The starting design was a nanobody directed at the IIA component of a PTS family glucose porter from Actinomycetota.

Target sequence: MSLTVRAPAAGRVVALDDVPDPVFSGRLIGPGLAIDPNRTGREGSDTAALAPITGTLSKIHPHAYVIVSPEGRAVLVHLGVDTVELDGRGFTVRVAAGDRIRAGDPVISWSPARIEAGGRSPFVPVIALDAKEEALTLPPAGTILAAGDAACTWA

Starting nanobody: EVQLVESGGRLVRTGGSLRLSCAASGRGFGDYRFGWFRQAPGKEREVVAAIGRPAGDTWHADFVKGRFTISRDNAKNTVYLQMNSLKPEDTAVYYCAAVRMLNDRESYKFYWGQGTQVTVSS

Co-folded model of the target and the binder:
Amino acid sequence: MSLTVRAPAAGRVVALDDVPDPVFSGRLIGPGLAIDPNRTGREGSDTAALAPITGTLSKIHPHAYVIVSPEGRAVLVHLGVDTVELDGRGFTVRVAAGDRIRAGDPVISWSPARIEAGGRSPFVPVIALDAKEEALTLPPAGTILAAGDAACTWA
Amino acid sequence: EVQLVESGGRLVRTGGSLRLSCAASGRGFGDYRFGWFRQAPGKEREVVAAIGRPAGDTWHADFVKGRFTISRDNAKNTVYLQMNSLKPEDTAVYYCAAVRMLNDRESYKFYWGQGTQVTVSS
């Protein structure tokens, strides 16, 4: 049945075409959307990146995570662009691989403002791994989402 | 780990057709997503097409408008780019790329071939 994918961060929807990384914009990772996150987490306050679906945490890195639903559908959340280069600096992981996670649970604490101040895009790709593009119902670019809002539907 | 070798690039006339091949060696061909990228002189590398691990789910950039088709042959460990109705603007070095999710390193790892030159004459 359809799966609701929830926003892992508050912000503005950005089409994948506009992510400044051809790996995401060219759909090499898969289809989906991105979020241009609010900058309210800077100045010594981090914000939580949330689980977009209920399921099992199959992969966890300081800057990225994959959750797999009970039905086997996987969603990747990637925090910022080129942020693997930070080697975990600025990210606090709150969960462990194999954990059972509910949509909306905090996964990683980070600061989009701090990432941007360091010269990297803070955009958050949200990718439905192995989905057919036509199975996704995406919001228009520019849509404003609160963290945890329904972001897209995966049929 | 995968190694990628592109072949098939050559000089063709406007309106012509060409098929590029990307031979993948190493284990786990079926676990990879693949893409074709291109880079024209003085321009940034841009994605042309991508193909997923489920049978034949594909994506193509708007600028190839149904002229190019990515495909894969899992028995031959080979990815293809069929290029039809070629234009001078398609002149570039074409690169094959592969992506695999890794449990103990990064959320994904990216592999590139060495590239093959395609030149489209007027």

Binding was never measured, and every structure and outcome below came from a prediction. Residues are numbered sequentially along each chain, not by an antibody scheme.

The nanobody gathered Arg33, Phe37, Ala50, Val99 and Phe110 around Leu28, in a target loop. Its Arg33 and Arg53 formed salt bridges with target Asp130. In CDR3, Tyr108 lay against target Val23, Phe24 and Ile29, while the backbone just before it hydrogen-bonded to target His61. Each mutant was made from, and compared with, the best design so far, called the reference.

## Asp57Ala

Binder Asp57, in CDR2, rested against target Lys132. The change to alanine was favored by the calculation, and this mutant became the reference.

Ala57 kept that contact, while binder Trp59 gained a hydrogen bond to target Glu133 and binder Val99 reached target Val23. The binder lost the Arg53 salt bridge and the hydrogen bonds from Arg33 to the target backbone. Removing a negative charge near target Asp130 and Glu133 may have outweighed those losses.

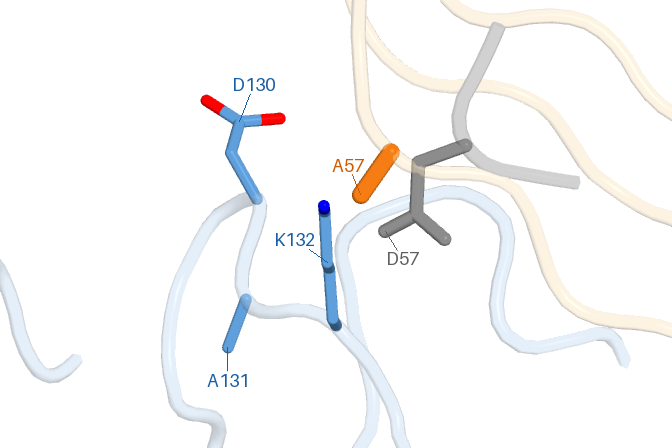
Asp57Ala, with the old side chain in gray, the new one in orange, and target Asp130, Ala131 and Lys132 in blue. Dashes in these pictures mark polar contacts in a single prediction; the discussion ignores those that don't recur across predictions.

## Ala50Glu

In the reference, Ala50 of CDR2 touched target Arg27 and Leu28. Glutamate here was computed to be strongly unfavorable. The mutant could not be placed with confidence, but a long, charged side chain probably suited the space beside the leucine poorly.

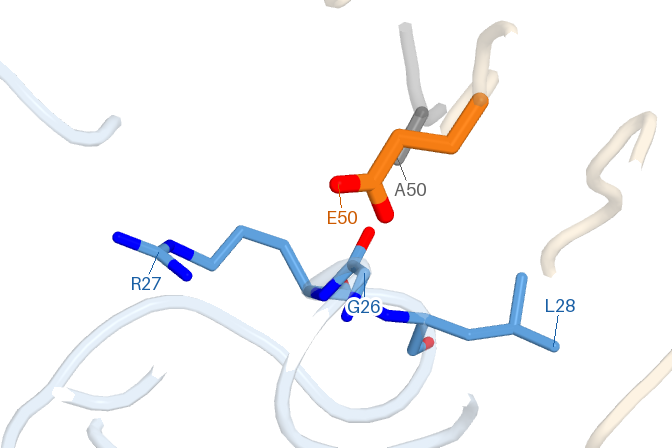
Ala50Glu beside target Gly26, Arg27 and Leu28.

## Ala50Thr

Threonine replaced the same alanine, whose methyl group met target Arg27 and Leu28. The calculation disfavored the change.

Thr50 kept both contacts and added a hydrogen bond to the backbone of Arg27, but binder Phe37 lost touch with target Pro22. The branched side chain may have disturbed nearby packing by more than the new bond could repay.

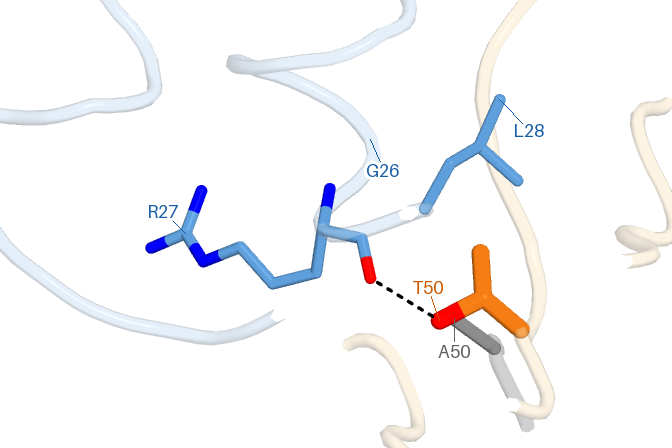
Ala50Thr with target Gly26, Arg27 and Leu28.

## Arg33His

Arg33, in CDR1, lay against target Leu28 and Ile29 and paired with Asp130. Histidine in its place was disfavored, and no reliable pose emerged. Being shorter and mostly uncharged, histidine was unlikely to sustain the salt bridge.

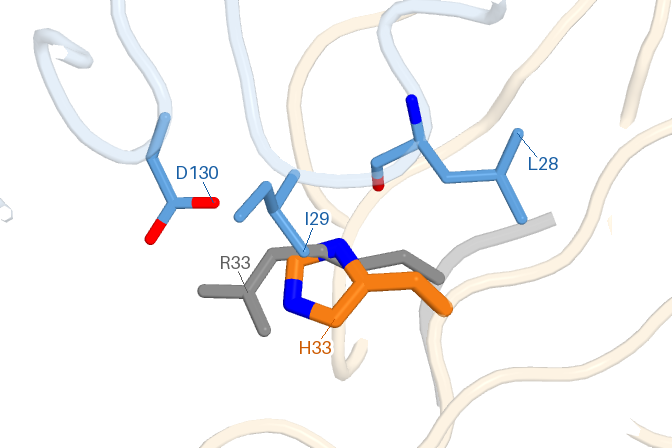
Arg33His with target Leu28, Ile29 and Asp130.

## Tyr108Gly

Binder Tyr108 hydrogen-bonded to target Asp21 in the reference and leaned on the helical residues Val23 and Phe24. Reducing it to glycine was computed to be unfavorable. The new contacts were uncertain, though glycine had no side chain for either task and may also have loosened CDR3.

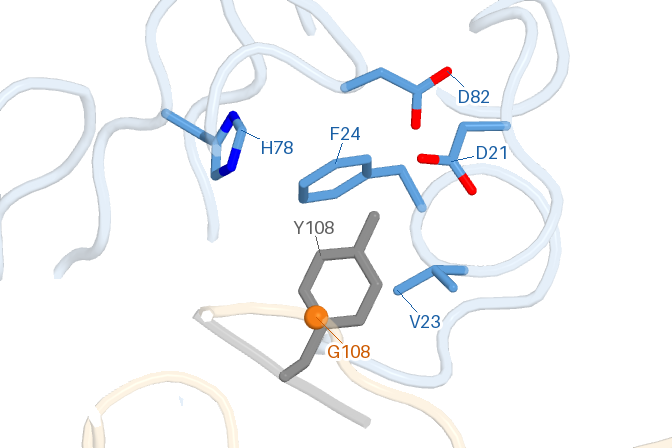
Tyr108Gly with target residues including Asp21, Val23 and Phe24.

## Arg33Glu

This change reversed the charge of binder Arg33, the partner of target Asp130 and neighbor of Leu28 and Ile29. The calculation disfavored it heavily and gave no dependable arrangement. Glutamate presumably turned attraction to Asp130 into repulsion.

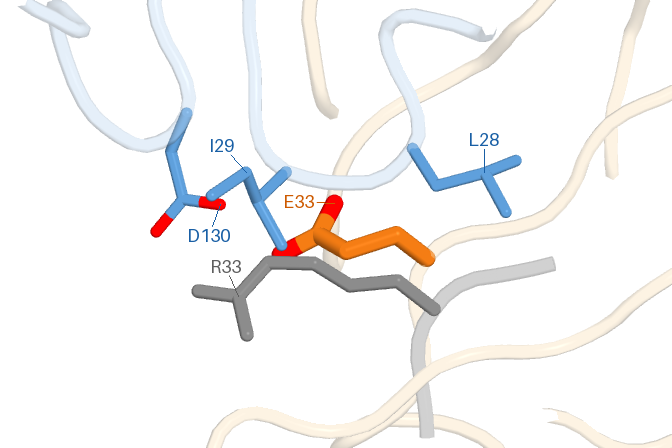
Arg33Glu near target Leu28, Ile29 and Asp130.

## Tyr108Asn

Asparagine replaced the binder tyrosine that spanned target Asp21, Val23 and Phe24. The computed effect was unfavorable, with the pose left in doubt. Although asparagine can form hydrogen bonds, it probably lacked the reach and broad nonpolar face of tyrosine.

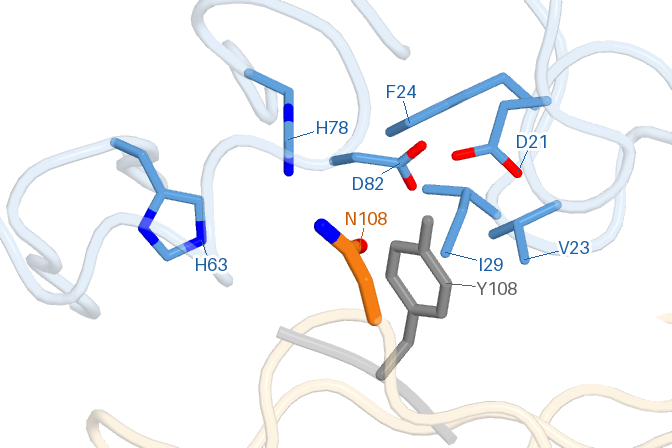
Tyr108Asn among target residues including Asp21, Val23, Phe24 and Ile29.

## Arg33Phe

An aromatic ring took the place of binder Arg33, which had contacted target Leu28, Ile29 and Asp130. This mutant was strongly disfavored, and its contacts could not be assigned reliably. Hydrophobic bulk apparently could not substitute for a flexible chain with a positive tip.

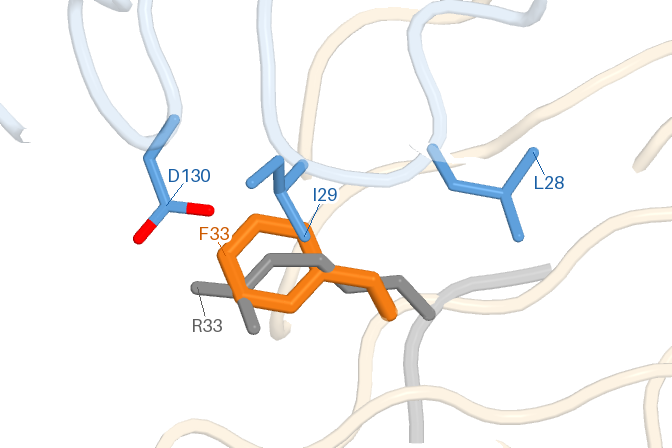
Arg33Phe alongside target Leu28, Ile29 and Asp130.

## Arg33Gly

Glycine removed the binder side chain that ran past target Leu28 and Ile29 to Asp130. The change was computed to be unfavorable, and the binder's placement was uncertain. The penalty was smaller than with glutamate or phenylalanine, suggesting that losing arginine had one cost and introducing an ill-suited group added another.

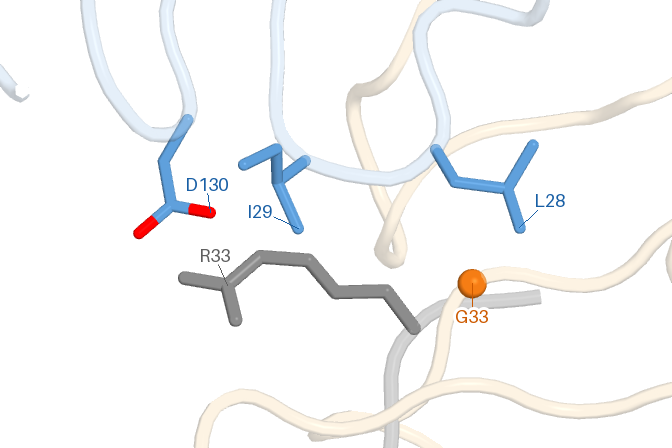
Arg33Gly and target Leu28, Ile29 and Asp130.

## Ala50Gly

This change deleted the binder methyl group that touched target Arg27 and Leu28. It was disfavored by the calculation, which yielded no trustworthy pose. With both larger and smaller residues faring worse, alanine seemed to match the available space.

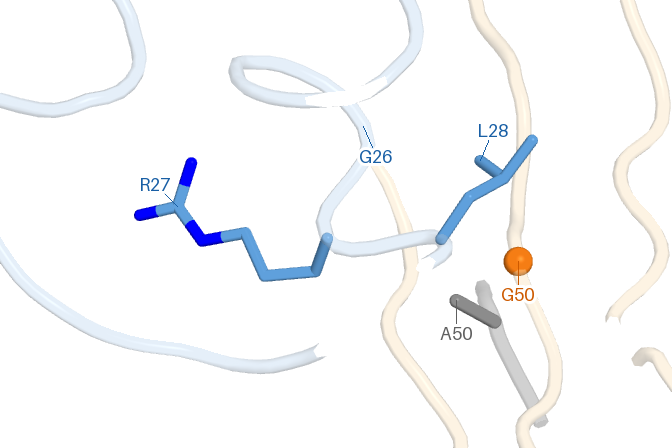
Ala50Gly next to target Gly26, Arg27 and Leu28.

## Ser107Ile

In the reference, Ser107 of CDR3 hydrogen-bonded to target His63. Isoleucine was computed to be strongly favorable and joined Asp57Ala in the new reference.

Ile107 gave up that bond and settled against target Lys59, His61, Ala64, Tyr65, Val66 and Leu76, all in strands. Binder Val99 also reached target Ile29, and binder Leu102 gained a backbone hydrogen bond to Lys59. The likely benefit was burial of a largely nonpolar surface that serine was too small and polar to cover.

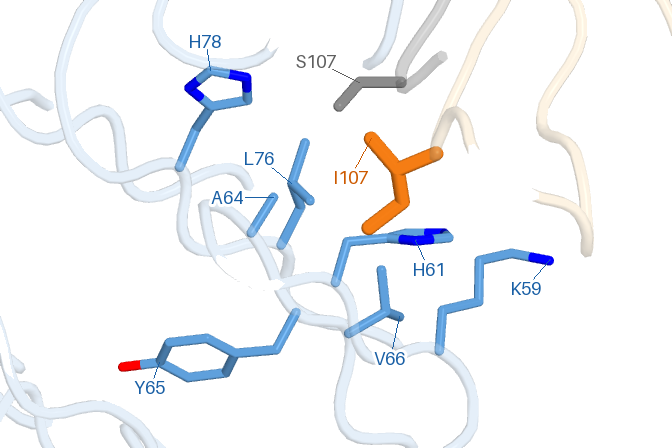
Ser107Ile with target Lys59, His61, Ala64, Tyr65, Val66, Leu76 and His78.

## Leu102Thr

Leu102, in CDR3, met target Lys59 through a backbone hydrogen bond alone. The calculation favored threonine, and the change was carried forward.

Thr102 made the same bond, so the contacts did not explain the gain. A smaller, polar residue may simply have suited a position where leucine buried nothing against the target.

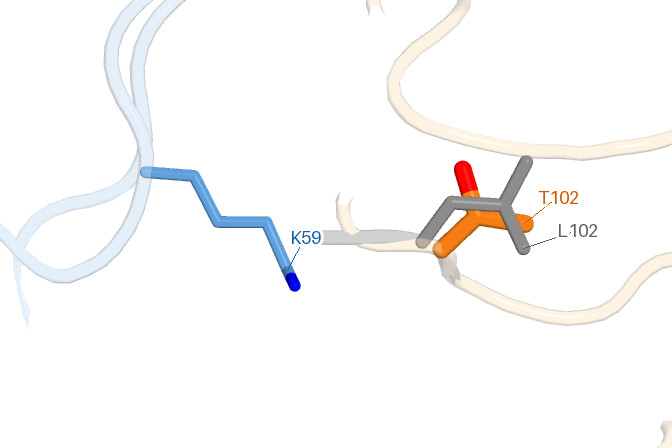
Leu102Thr beside target Lys59.

## Gly56Asp

Gly56, in CDR2, had no consistent contact with the target. Aspartate there was favored, and the mutant became the reference.

Asp56 formed a salt bridge with target Lys132, and binder Arg53 regained its salt bridge to target Asp130, adding packing and a backbone hydrogen bond. Binder Ala57 left Lys132, and Trp59 lost its hydrogen bond to target Glu133. Position 56 apparently placed a carboxylate where it could pair with the lysine, which the original Asp57 had not done.

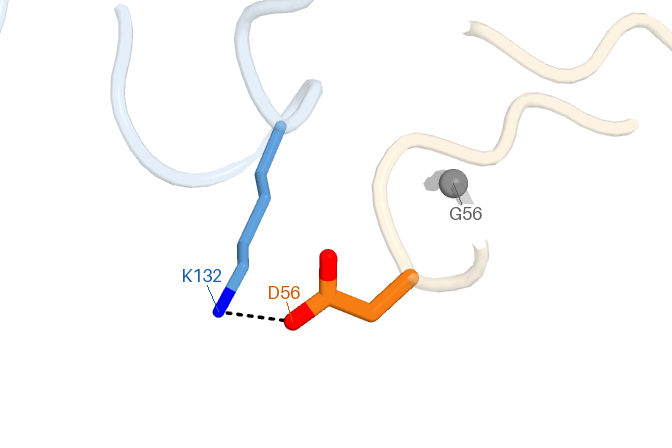
Gly56Asp with target Lys132.

## Arg105Gln

Arg105 of CDR3 made a backbone hydrogen bond to target His61 and a salt bridge with target Asp87. Glutamine was computed to be about neutral, so the reference stood.

Gln105 only grazed target His61, His63 and Val84. The lost salt bridge may have contributed little, as is common when water competes for both charges.

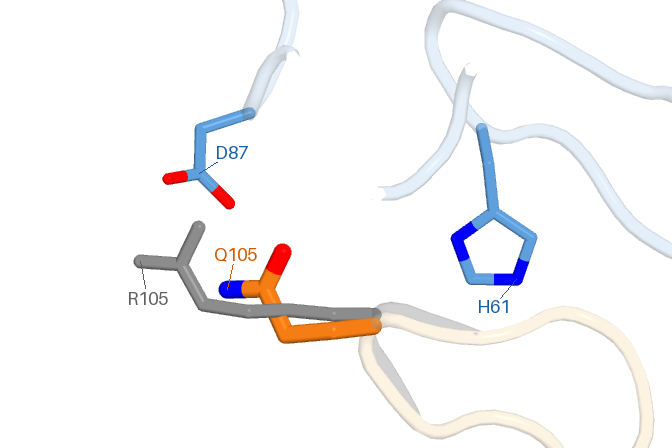
Arg105Gln with target His61 and Asp87.

## Phe110Arg

Phe110, in CDR3, covered target Pro22, Val23 and Leu28. The calculation was essentially indifferent to arginine, which was not kept.

Arg110 touched only Val23, and target Leu28 gained a contact with binder Ala97 while losing one with Ala50. This rearrangement, together with the nonpolar stem of arginine, may have offset the missing ring.

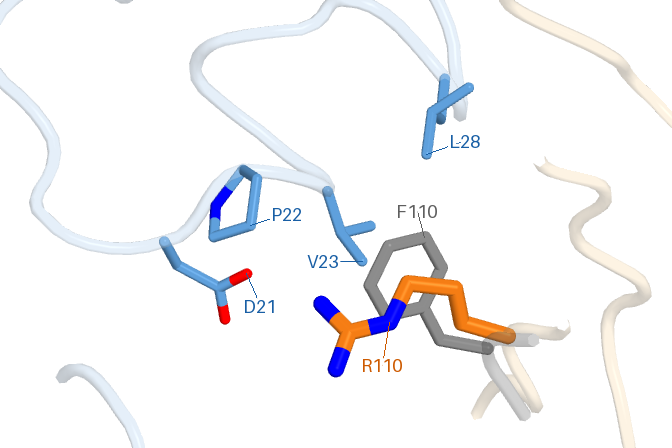
Phe110Arg near target Asp21, Pro22, Val23 and Leu28.

## Asn103His

Asn103 of CDR3 hydrogen-bonded to target Lys59. Histidine made little computed difference, and asparagine stayed.

His103 formed a backbone hydrogen bond to target His61 instead, and binder Arg105 gained one to target His63, but binder Ile107 lost contact with target Tyr65 and Leu76. Gains and losses plausibly cancelled.

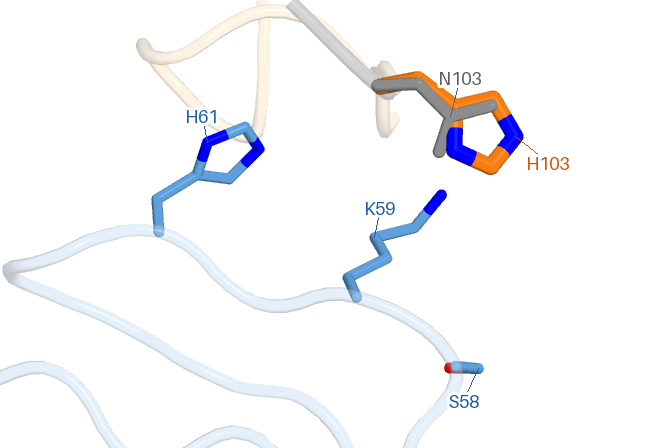
Asn103His with target Ser58, Lys59 and His61.

## Thr58Arg

Thr58, in CDR2, just brushed target Glu133. Arginine was neither clearly favored nor disfavored, leaving the reference unchanged. Arg58 made the same marginal contact and no salt bridge, probably because the position was poorly placed for one.

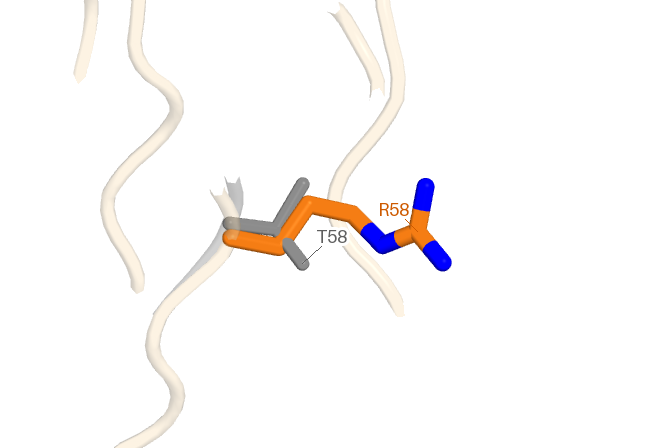
Thr58Arg, with no target residue close enough to be drawn.

## The resulting design and the target's preferences

The best design overall was Gly56Asp + Asp57Ala + Leu102Thr + Ser107Ile. The calculation strongly favored it over the start and predicted its interface with confidence.

Final nanobody: EVQLVESGGRLVRTGGSLRLSCAASGRGFGDYRFGWFRQAPGKEREVVAAIGRPADATWHADFVKGRFTISRDNAKNTVYLQMNSLKPEDTAVYYCAAVRMTNDREIYKFYWGQGTQVTVSS

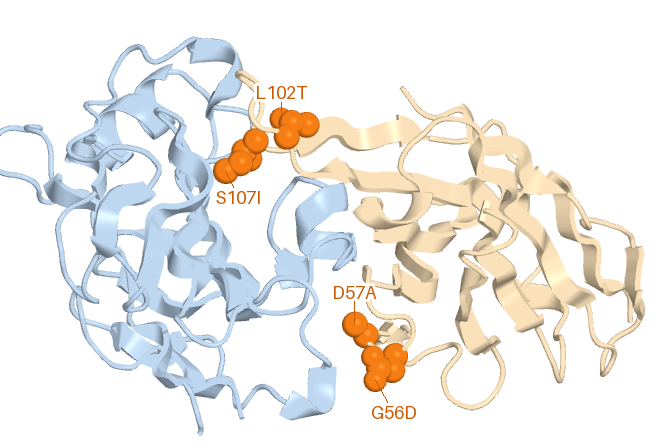
The final complex, with the target in pale blue, the binder in pale orange, and side chains that differ from the start as orange spheres.

The predictions favored a binder that covered two nonpolar areas of the target. On the strands around Ala64 and Leu76, the hydrophobic side chain of binder Ile107 gave the largest gain. Around target Val23, Phe24 and Leu28, the preferred binder residues were a large aromatic Tyr108, able to bond to target Asp21 as well, and a small, closely fitting Ala50.

Charge was favored where it met a well-placed partner: binder Arg33 and Arg53 with target Asp130, and binder Asp56 with target Lys132. Threonine was preferred to leucine at binder position 102, while positions 58, 103, 105 and 110 each tolerated the one change tried. In the binder, the predictions argued against replacing Arg33, especially with an acid or phenylalanine, enlarging or shrinking Ala50, removing the ring of Tyr108, and leaving aspartate at position 57.